Student: The target is an SMI1/KNR4 family protein from Gammaproteobacteria: MNTDYLLNIITAPVADDYFPEQFIEECNNFKNINYFKYSIPESESLLRFKHVIPEQWHRWFETYIQLNKDGQFPSLWPFTQEAIAFDFRQQLDDFNSDTELFALGSDPSGDWFVMTQNSGSMVYLCDQYAHNLYDGWKDPNHLLAWACRSALADENNLTKEAVLNYWTTRNEKADQATIERIADNLN

The starting minibinder is: ERLRFKWRDLREIDRVEIDGAIIIVFQSGNVVFVNIFSPKFHKVLEYKLEDYDREKAFEKVREIIRERQ

Structure prediction before any mutation:
């Protein structure tokens, strides 16, 4: 695999229309691409929560659900397939408020990736114990770009230095927060 | 303060099914995360590696499953 080509992908802008086409094209660079082999249970459940998901993101989630149903959503590192499937059914019982938070998934430490109508487009991590929100991606596209590009960089043994140096020399490029989060996953 | 991990150090070290829940244990350096994936909920117990005792952790897992399922 050409290192300059991969560095170009990893440091590229995250456009407003990143998902689904650009995301899928980037994921095609994995050495072995896998797809989720299960449907999100009761796709109607997500539609029932449309009143809590910000309206500008409804089509994004509809596309996400359709790709999963068709077996065309790439298996994402660092998310686990089990976490994604179970989190769509999770009602955030521990928060005692199912109308303010919508969980997109979770990490292996048990924190949730969440959105609310009050956060605009932001996706936060929610601490499973303290229930505070921390970290933040500008929107679901930036979350996916971070996940995909971190996995690509790791799979190809790219270093923090290589990624940051390439990014520094580039005119059209990912925002600083995105590239720093990718680099934090590397040596 | 929360225990921290790096994604590249993460590895699965155990996987079992208990009463319809899938239990996956991940290790990242000196931190162990016991994930409980039940049809009704997802919960994670975290331990420092030096404090991790599989039998005690899974006893706690069974208690949580009984309480929440």
């Amino acid at each position: 695999m050409n290192t300059d080509y991969l560095l170009n992908i990893i440091t590229a802008p995250v456009a407003d229309d990143y998902f689904p086409e650009q995301f899928i094209e980037e994921c095609n660079n994995f050495k072995n691409i896998n797809y989720f082999k299960y449907s999100i249970p009761e796709s109607e459940s997500l539609l029932r929560f449309k009143h809590v998901i910000p309206e500008q993101w409804h089509r994004w989630f509809e596309t996400y659900i359709q790709l999963n149903k068709d077996g065309q959503f790439p298996s994402l590192w660092p998310f686990t397939q089990e976490a994604i499937a179970f989190d769509f059914r999770q009602q955030l019982d521990d928060f005692n408020s199912d109308t303010e938070l919508f969980a997109l998934g979770s990490d292996p430490s048990g924190d949730w990736f969440v959105m609310t109508q009050n956060s605009g487009s932001m996706v936060y991590l929610c601490d499973q114990y303290a229930h505070n929100l921390y970290d933040g991606w500008k929107d679901p596209n930036h979350l996916l770009a971070w996940a995909c590009r971190s996995a690509l960089a790791d799979e190809n043994n790219l270093t923090k230095e290589a990624v940051l140096n390439y990014w520094t020399t580039r005119n059209e490029k990912a925002d600083q927060a995105t590239i720093e989060r990718i680099a934090d996953n590397l040596n | 303060e929360r225990l921290r991990f790096k994604w590249r150090d993460l590895r699965e070290i155990d996987r079992v099914e208990i009463d319809g829940a899938i239990i996956i244990v991940f290790q990242s350096g000196n931190v162990v995360f016991v994930n409980i994936f039940s049809p009704k909920f997802h919960k994670v117990l975290e331990y420092k590696l030096e404090d991790y005792d599989r039998e005690k952790a899974f006893e706690k897992v069974r208690e949580i499953i009984r309480e929440r399922q």

Tutor: All structures and binding effects here are computed, and only experiments could confirm them.

Student: What do the binder mutations V44Y and R68N do?

Tutor: They are predicted to be severely damaging. V44, on binder strand 4, rests against target S109 and G110, with backbone hydrogen bonds to target Q128 and Y129. Helical R68 has no lasting contact. Tyrosine may be too bulky, but the variant cannot be placed reliably, and neither mutation is isolated. The starting design remains the baseline.

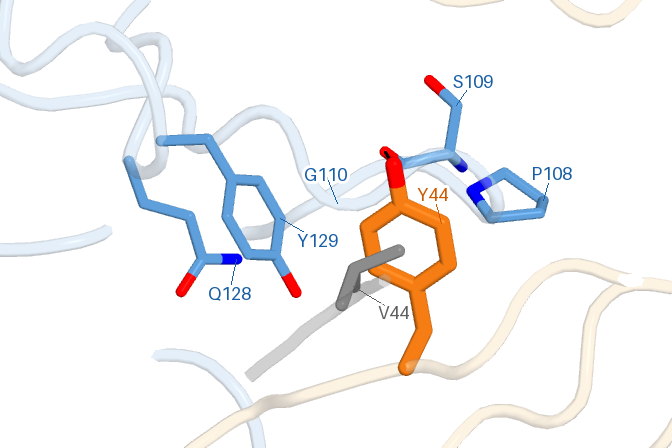
V44Y near target P108, S109, G110, Q128 and Y129, with the old side chain gray, the new one orange and target residues blue. Throughout, dashed lines are the polar contacts of just the one model drawn; the discussion ignores those that don't recur across predictions.

Student: How about D9N with H42F?

Tutor: This pair is predicted to be advantageous and enters the baseline. On strand 4, H42 hydrogen-bonds to target S106, whereas phenylalanine nestles among target I84, F88, S106, G110 and W112. That largely nonpolar pocket plausibly prefers a hydrophobic ring. However, loop residue N9 gains a backbone hydrogen bond to target D154, the pose shifts, and binder R4 gains salt bridges to target D111 and D127, so the credit cannot be divided.

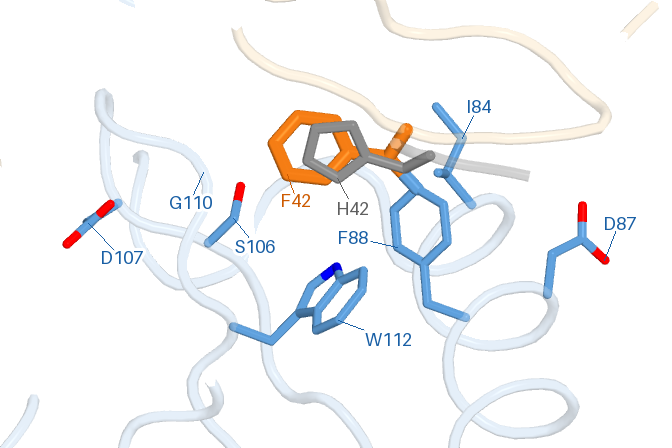
H42F with target I84, F88, S106, G110 and W112.

Student: And D14E with L49K?

Tutor: The prediction is damaging, so the baseline stays. Neither position 14, on strand 1, nor position 49, in a loop, holds a steady target contact before or after. The contacts offer no clear explanation.

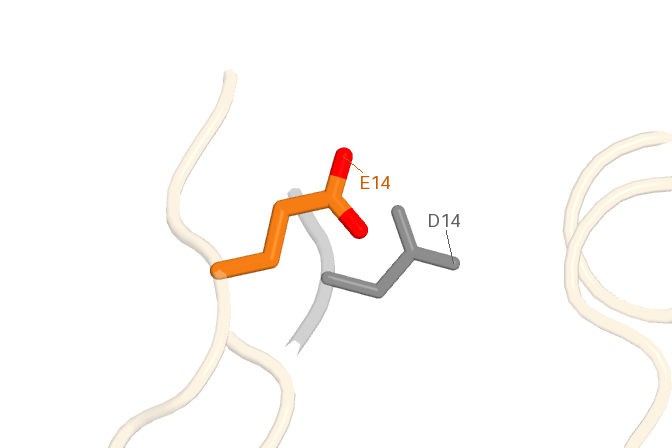
D14E, with no target residue close enough to draw.

Student: What happens with E12I and K40G?

Tutor: Together they are predicted to be advantageous, and both carry forward. E12, on strand 1, only grazes target Y35 and K37, while isoleucine packs against target F36, suggesting that a nonpolar side chain suits this aromatic patch. Loop position 40 makes only glancing contact either way, though glycine might ease the turn. Either mutation could be responsible.

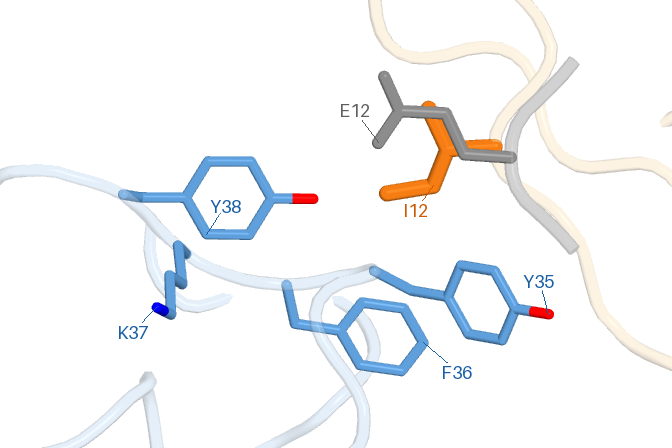
E12I with target Y35, F36, K37 and Y38.

Student: What about E46G alone?

Tutor: It is predicted to be advantageous and joins the baseline. This strand 4 position has no stable target contact as either residue, so the contacts leave the gain unexplained.

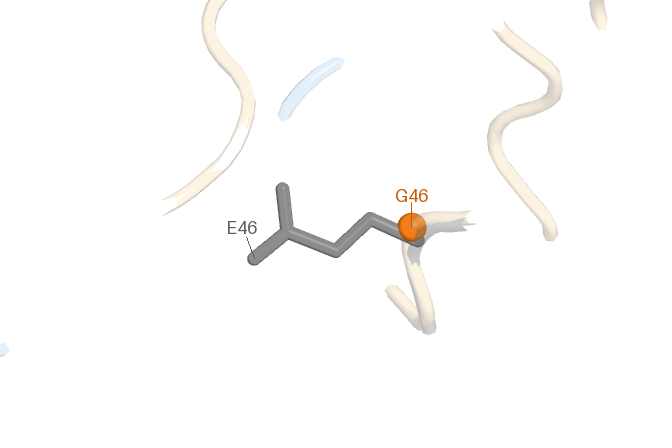
E46G, with no target residue within drawing range.

Student: How does W7T fare?

Tutor: A damaging effect is predicted, and it is dropped. From its loop, W7 spreads across target F79, S150, A151, D154, N185 and L186, and forms a backbone hydrogen bond with N185. Threonine reaches only target P78, S150 and N185, and neighboring binder R8 loses its hydrogen bonds to the target backbone. The broad indole ring probably anchors this loop.

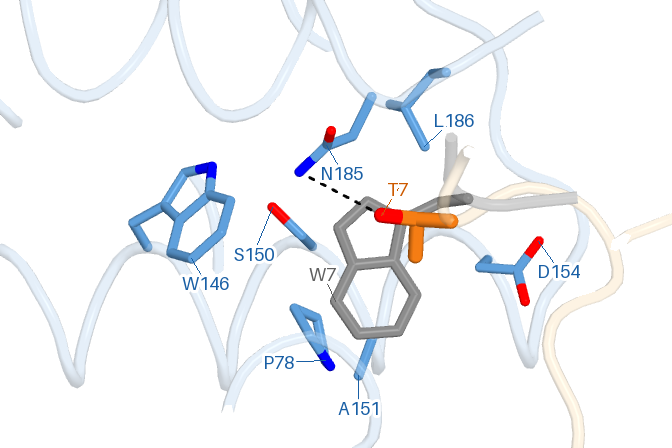
W7T with target P78, S150, A151, D154, N185 and L186.

Student: And L10F with I12V?

Tutor: That combination is predicted to be damaging. In the loop, F10 keeps leucine's contacts with target P108 and D154 but trades Y35 for W77. Binder I12, which by now leans on target Y35, loses steady contact when shortened to valine. Uncovering that tyrosine may be the cost, and the baseline keeps L10 and I12.

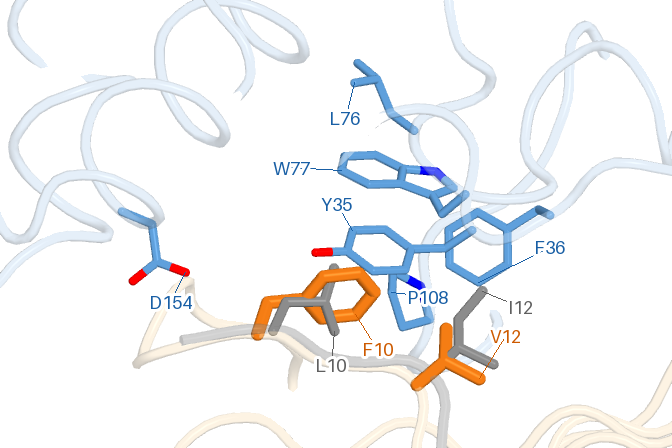
L10F and I12V with target Y35, W77, P108 and D154.

Student: What does D14E do by itself?

Tutor: It is predicted to be tolerated, with essentially no change, and is not adopted. Neither acidic side chain engages the target. This points to L49K, alone or in combination, as the problem in the earlier round.

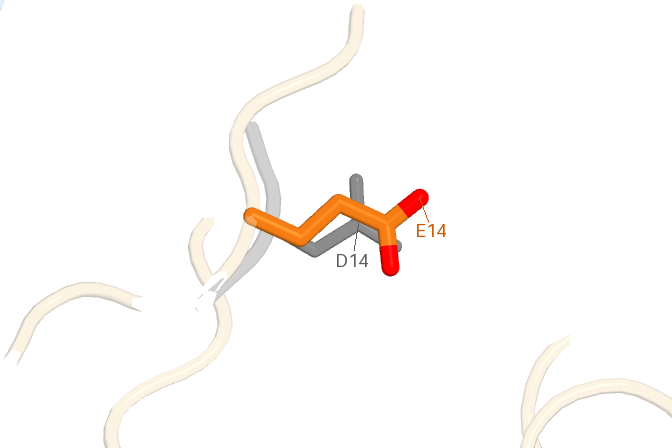
D14E, with no target residue near enough to show.

Student: What about V44N?

Tutor: The prediction is strongly damaging, so valine stays. Asparagine still sits against target S109 and G110 and even hydrogen-bonds to the backbone of P108, but binder F42 loses its packing with target S106. Burying a polar amide may cost more than the new bond repays.

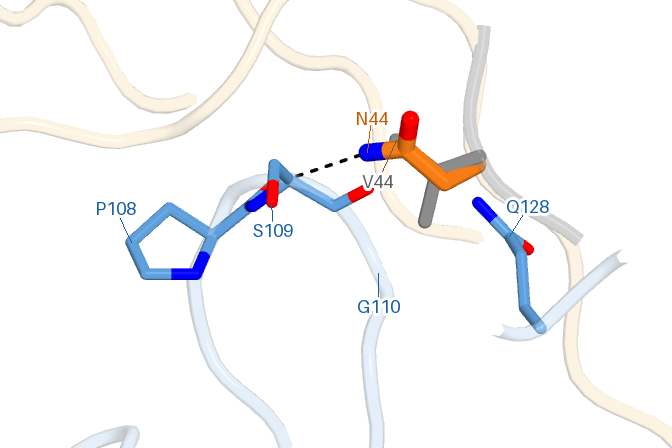
V44N with target P108, S109, G110 and Q128.

Student: How do R2A and F41I turn out?

Tutor: They are predicted to be very damaging and are discarded. Loop residue R2 forms salt bridges with target D111 and D127, hydrogen-bonds to the S109 backbone and lies against Y129. Alanine does none of this. Position 41, on strand 4, merely brushes target F88 and Q91 either way. Lost charge pairing is the likelier cause, though F41I may contribute.

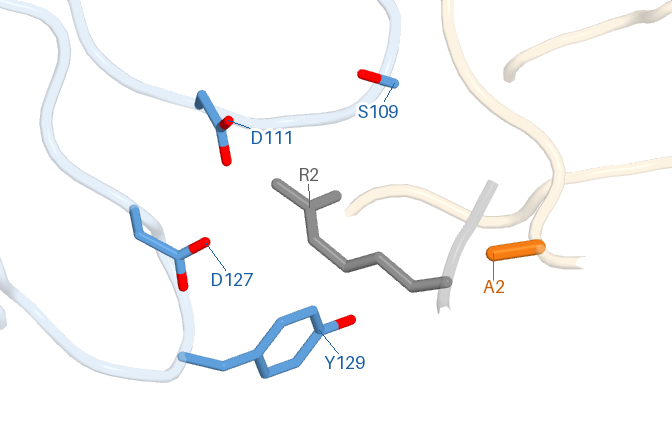
R2A with target S109, D111, D127 and Y129.

Student: And R2G with P39L?

Tutor: This round is predicted to be damaging, leaving the baseline unchanged. Glycine also gives up all of arginine's contacts, while loop position 39 moves from target F86 to D87, an unpromising partner for leucine. Both rounds suggest that the acidic patch favors R2, although neither isolates it.

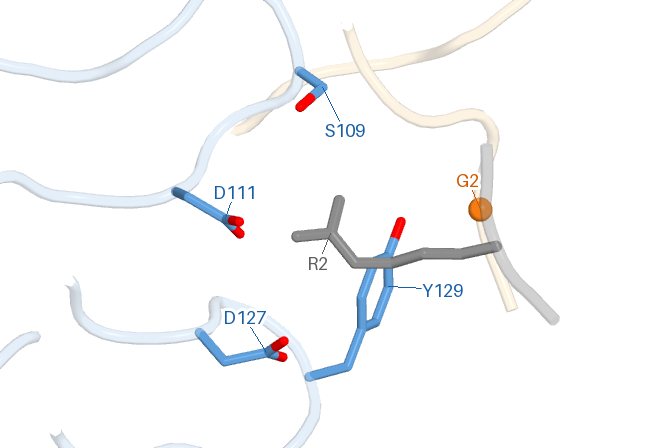
R2G with target S109, D111, D127 and Y129.

Student: What comes of W7V and R8N?

Tutor: A heavily damaging effect is predicted, so neither is kept. Valine retains several of tryptophan's partners but loses target F79, L186 and the backbone bond to N185. R8 hydrogen-bonds to the backbones of target N185 and L186 and packs against N187, whereas the shorter asparagine only skims that region. Together they probably loosen the loop's hold on the target's C-terminus.

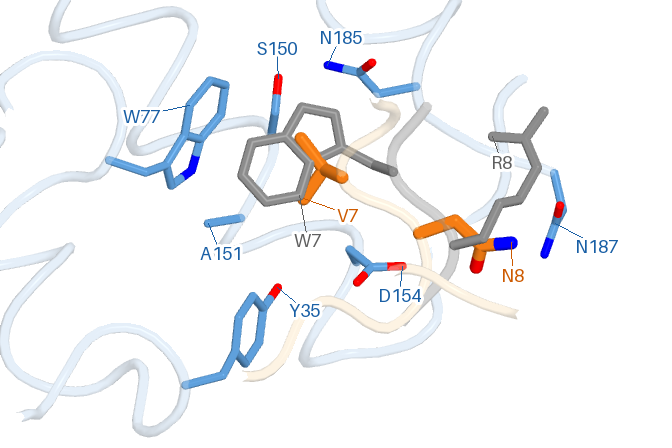
W7V and R8N with target W77, S150, A151, D154, N185 and N187.

Student: How about F26L with F42H?

Tutor: These are predicted to be severely damaging, and both phenylalanines stay. On strand 2, F26 touches target W77 and P108, while leucine reaches only P108. H42 remains in the pocket and hydrogen-bonds to target W112, but stops packing against S106. Reduced nonpolar coverage at either site could explain the result.

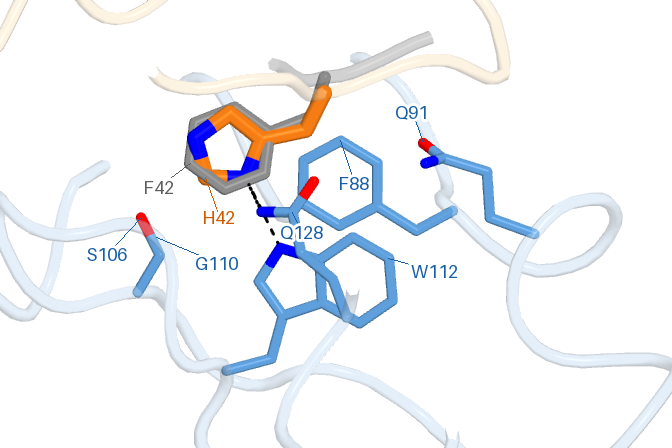
F42H with target F88, Q91, S106, G110 and W112.

Student: And I12L with F42Y?

Tutor: The pair is predicted to be tolerated, about level with the baseline, which stays. Tyrosine preserves phenylalanine's pocket contacts and adds a hydrogen bond to target S106. L12 leaves target Y35 and scarcely reaches N34. The pocket appears to accept either six-membered ring, though opposing effects could be cancelling.

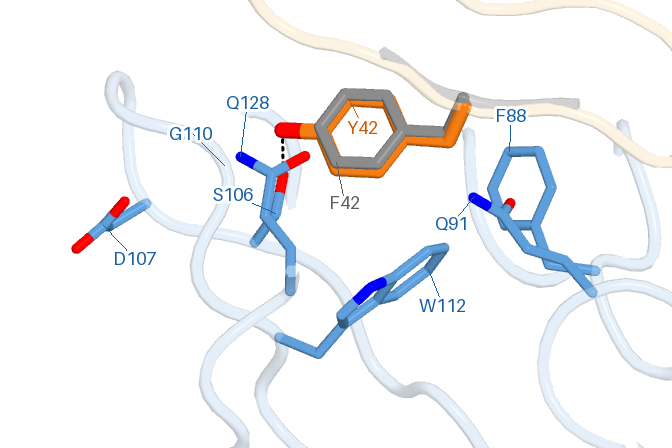
F42Y with target F88, Q91, S106, G110 and W112.

Student: What do N35H and G40R do?

Tutor: They are predicted to be damaging and are left out. On strand 3, histidine keeps asparagine's hydrogen bond to the target P108 backbone and adds packing there, but binder F5 loses contacts with target D107 and S109. R40 only grazes target D87, forming no salt bridge. Histidine may crowd its neighbors, or the loop may prefer glycine.

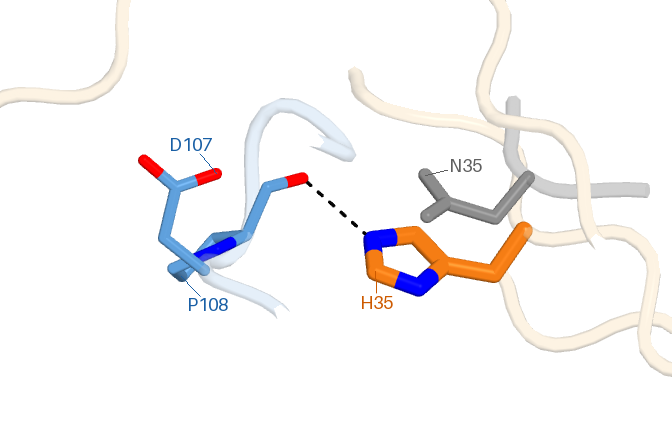
N35H with target D107 and P108.

Student: What about F5Q and F42I?

Tutor: The prediction is strongly damaging, and neither carries forward. Loop residue F5 normally covers target D107 and P108, while F42 fills the pocket by target F88 and W112. The variant has no dependable pose, so I can only infer that removing both rings sacrifices too much packing.

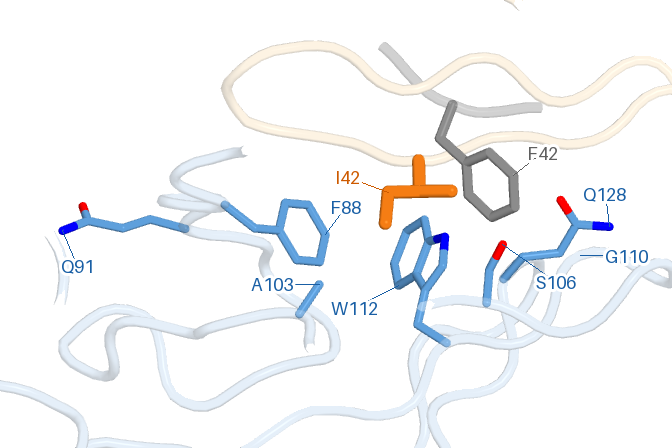
F42I with target F88, Q91, S106, G110 and W112.

Student: And K6G with F37E?

Tutor: They are predicted to be highly damaging, so the baseline holds. Loop residue K6 hardly meets the target, but F37, on strand 3, packs among target W77, E82, F86 and F88. Glutamate would bring a negative charge among aromatic rings and beside another acid. That seems the likelier problem, but no trustworthy complex emerges, and K6G may also matter.

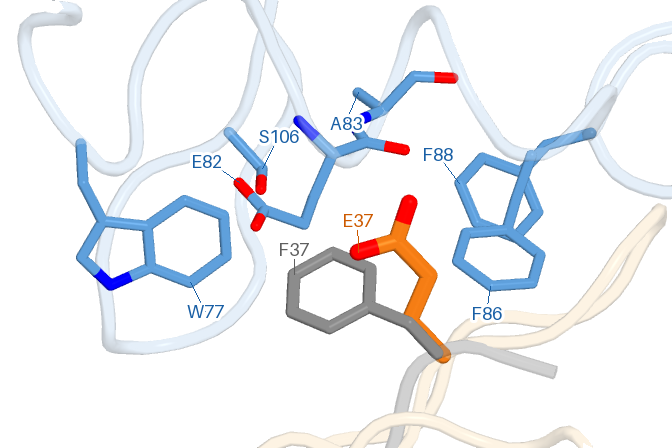
F37E laid onto the earlier design's pose, with target W77, E82, F86 and F88.

Student: How does V44M fare?

Tutor: It is predicted to be severely damaging and is rejected. Valine's fit against target S109 and G110 gives way to an uncertain pose. Methionine is nonpolar but long, so, taken with tyrosine and asparagine, it suggests that this site needs something both compact and hydrophobic.

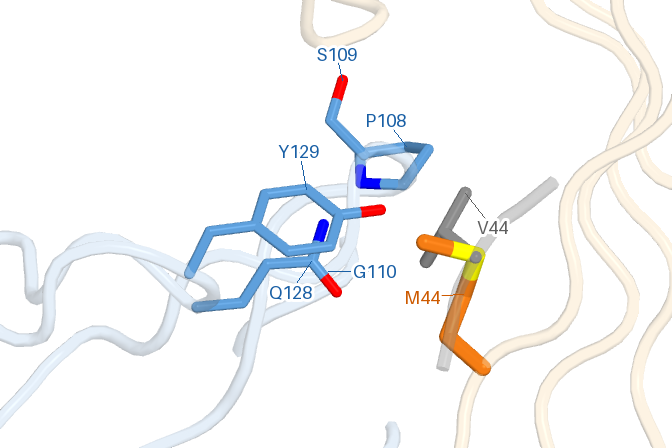
V44M with target P108, S109, G110, Q128 and Y129.

Student: Which design comes out best overall?

Tutor: The one carrying D9N, E12I, K40G, H42F and E46G, which is predicted to be far better than the start, with a confidently modelled interface.

Its sequence is: ERLRFKWRNLRIIDRVEIDGAIIIVFQSGNVVFVNIFSPGFFKVLGYKLEDYDREKAFEKVREIIRERQ

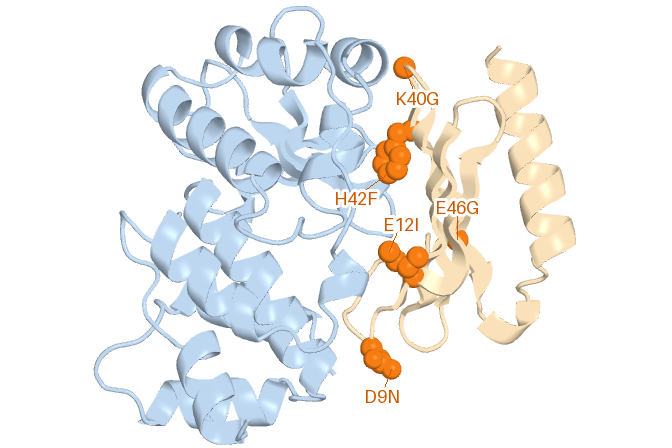
The final complex, with the target pale blue, the binder pale orange and side chains that differ from the start as orange spheres.

Student: So what does this target want from a binder?

Tutor: The predictions favor an aromatic center: phenylalanine, or possibly tyrosine, at binder position 42 against target F88 and W112, with binder F37 nearby and binder F5 and F26 on target P108. Position 44 appears to need a compact hydrophobic residue like valine, and position 7 a broad ring like tryptophan. Those two preferences have support from single mutations, while the others rest on pairs.

Around that center, the predictions favor binder R2 and R4 facing target D111 and D127, binder R8 reaching the target's C-terminus, and binder L10 and I12 covering target Y35. Glycine is preferred at 46, for unclear reasons. They disfavor shrinking the anchoring rings, removing R2, putting a negative charge at 37, and adding length or polarity at 44, even when a new hydrogen bond comes with it.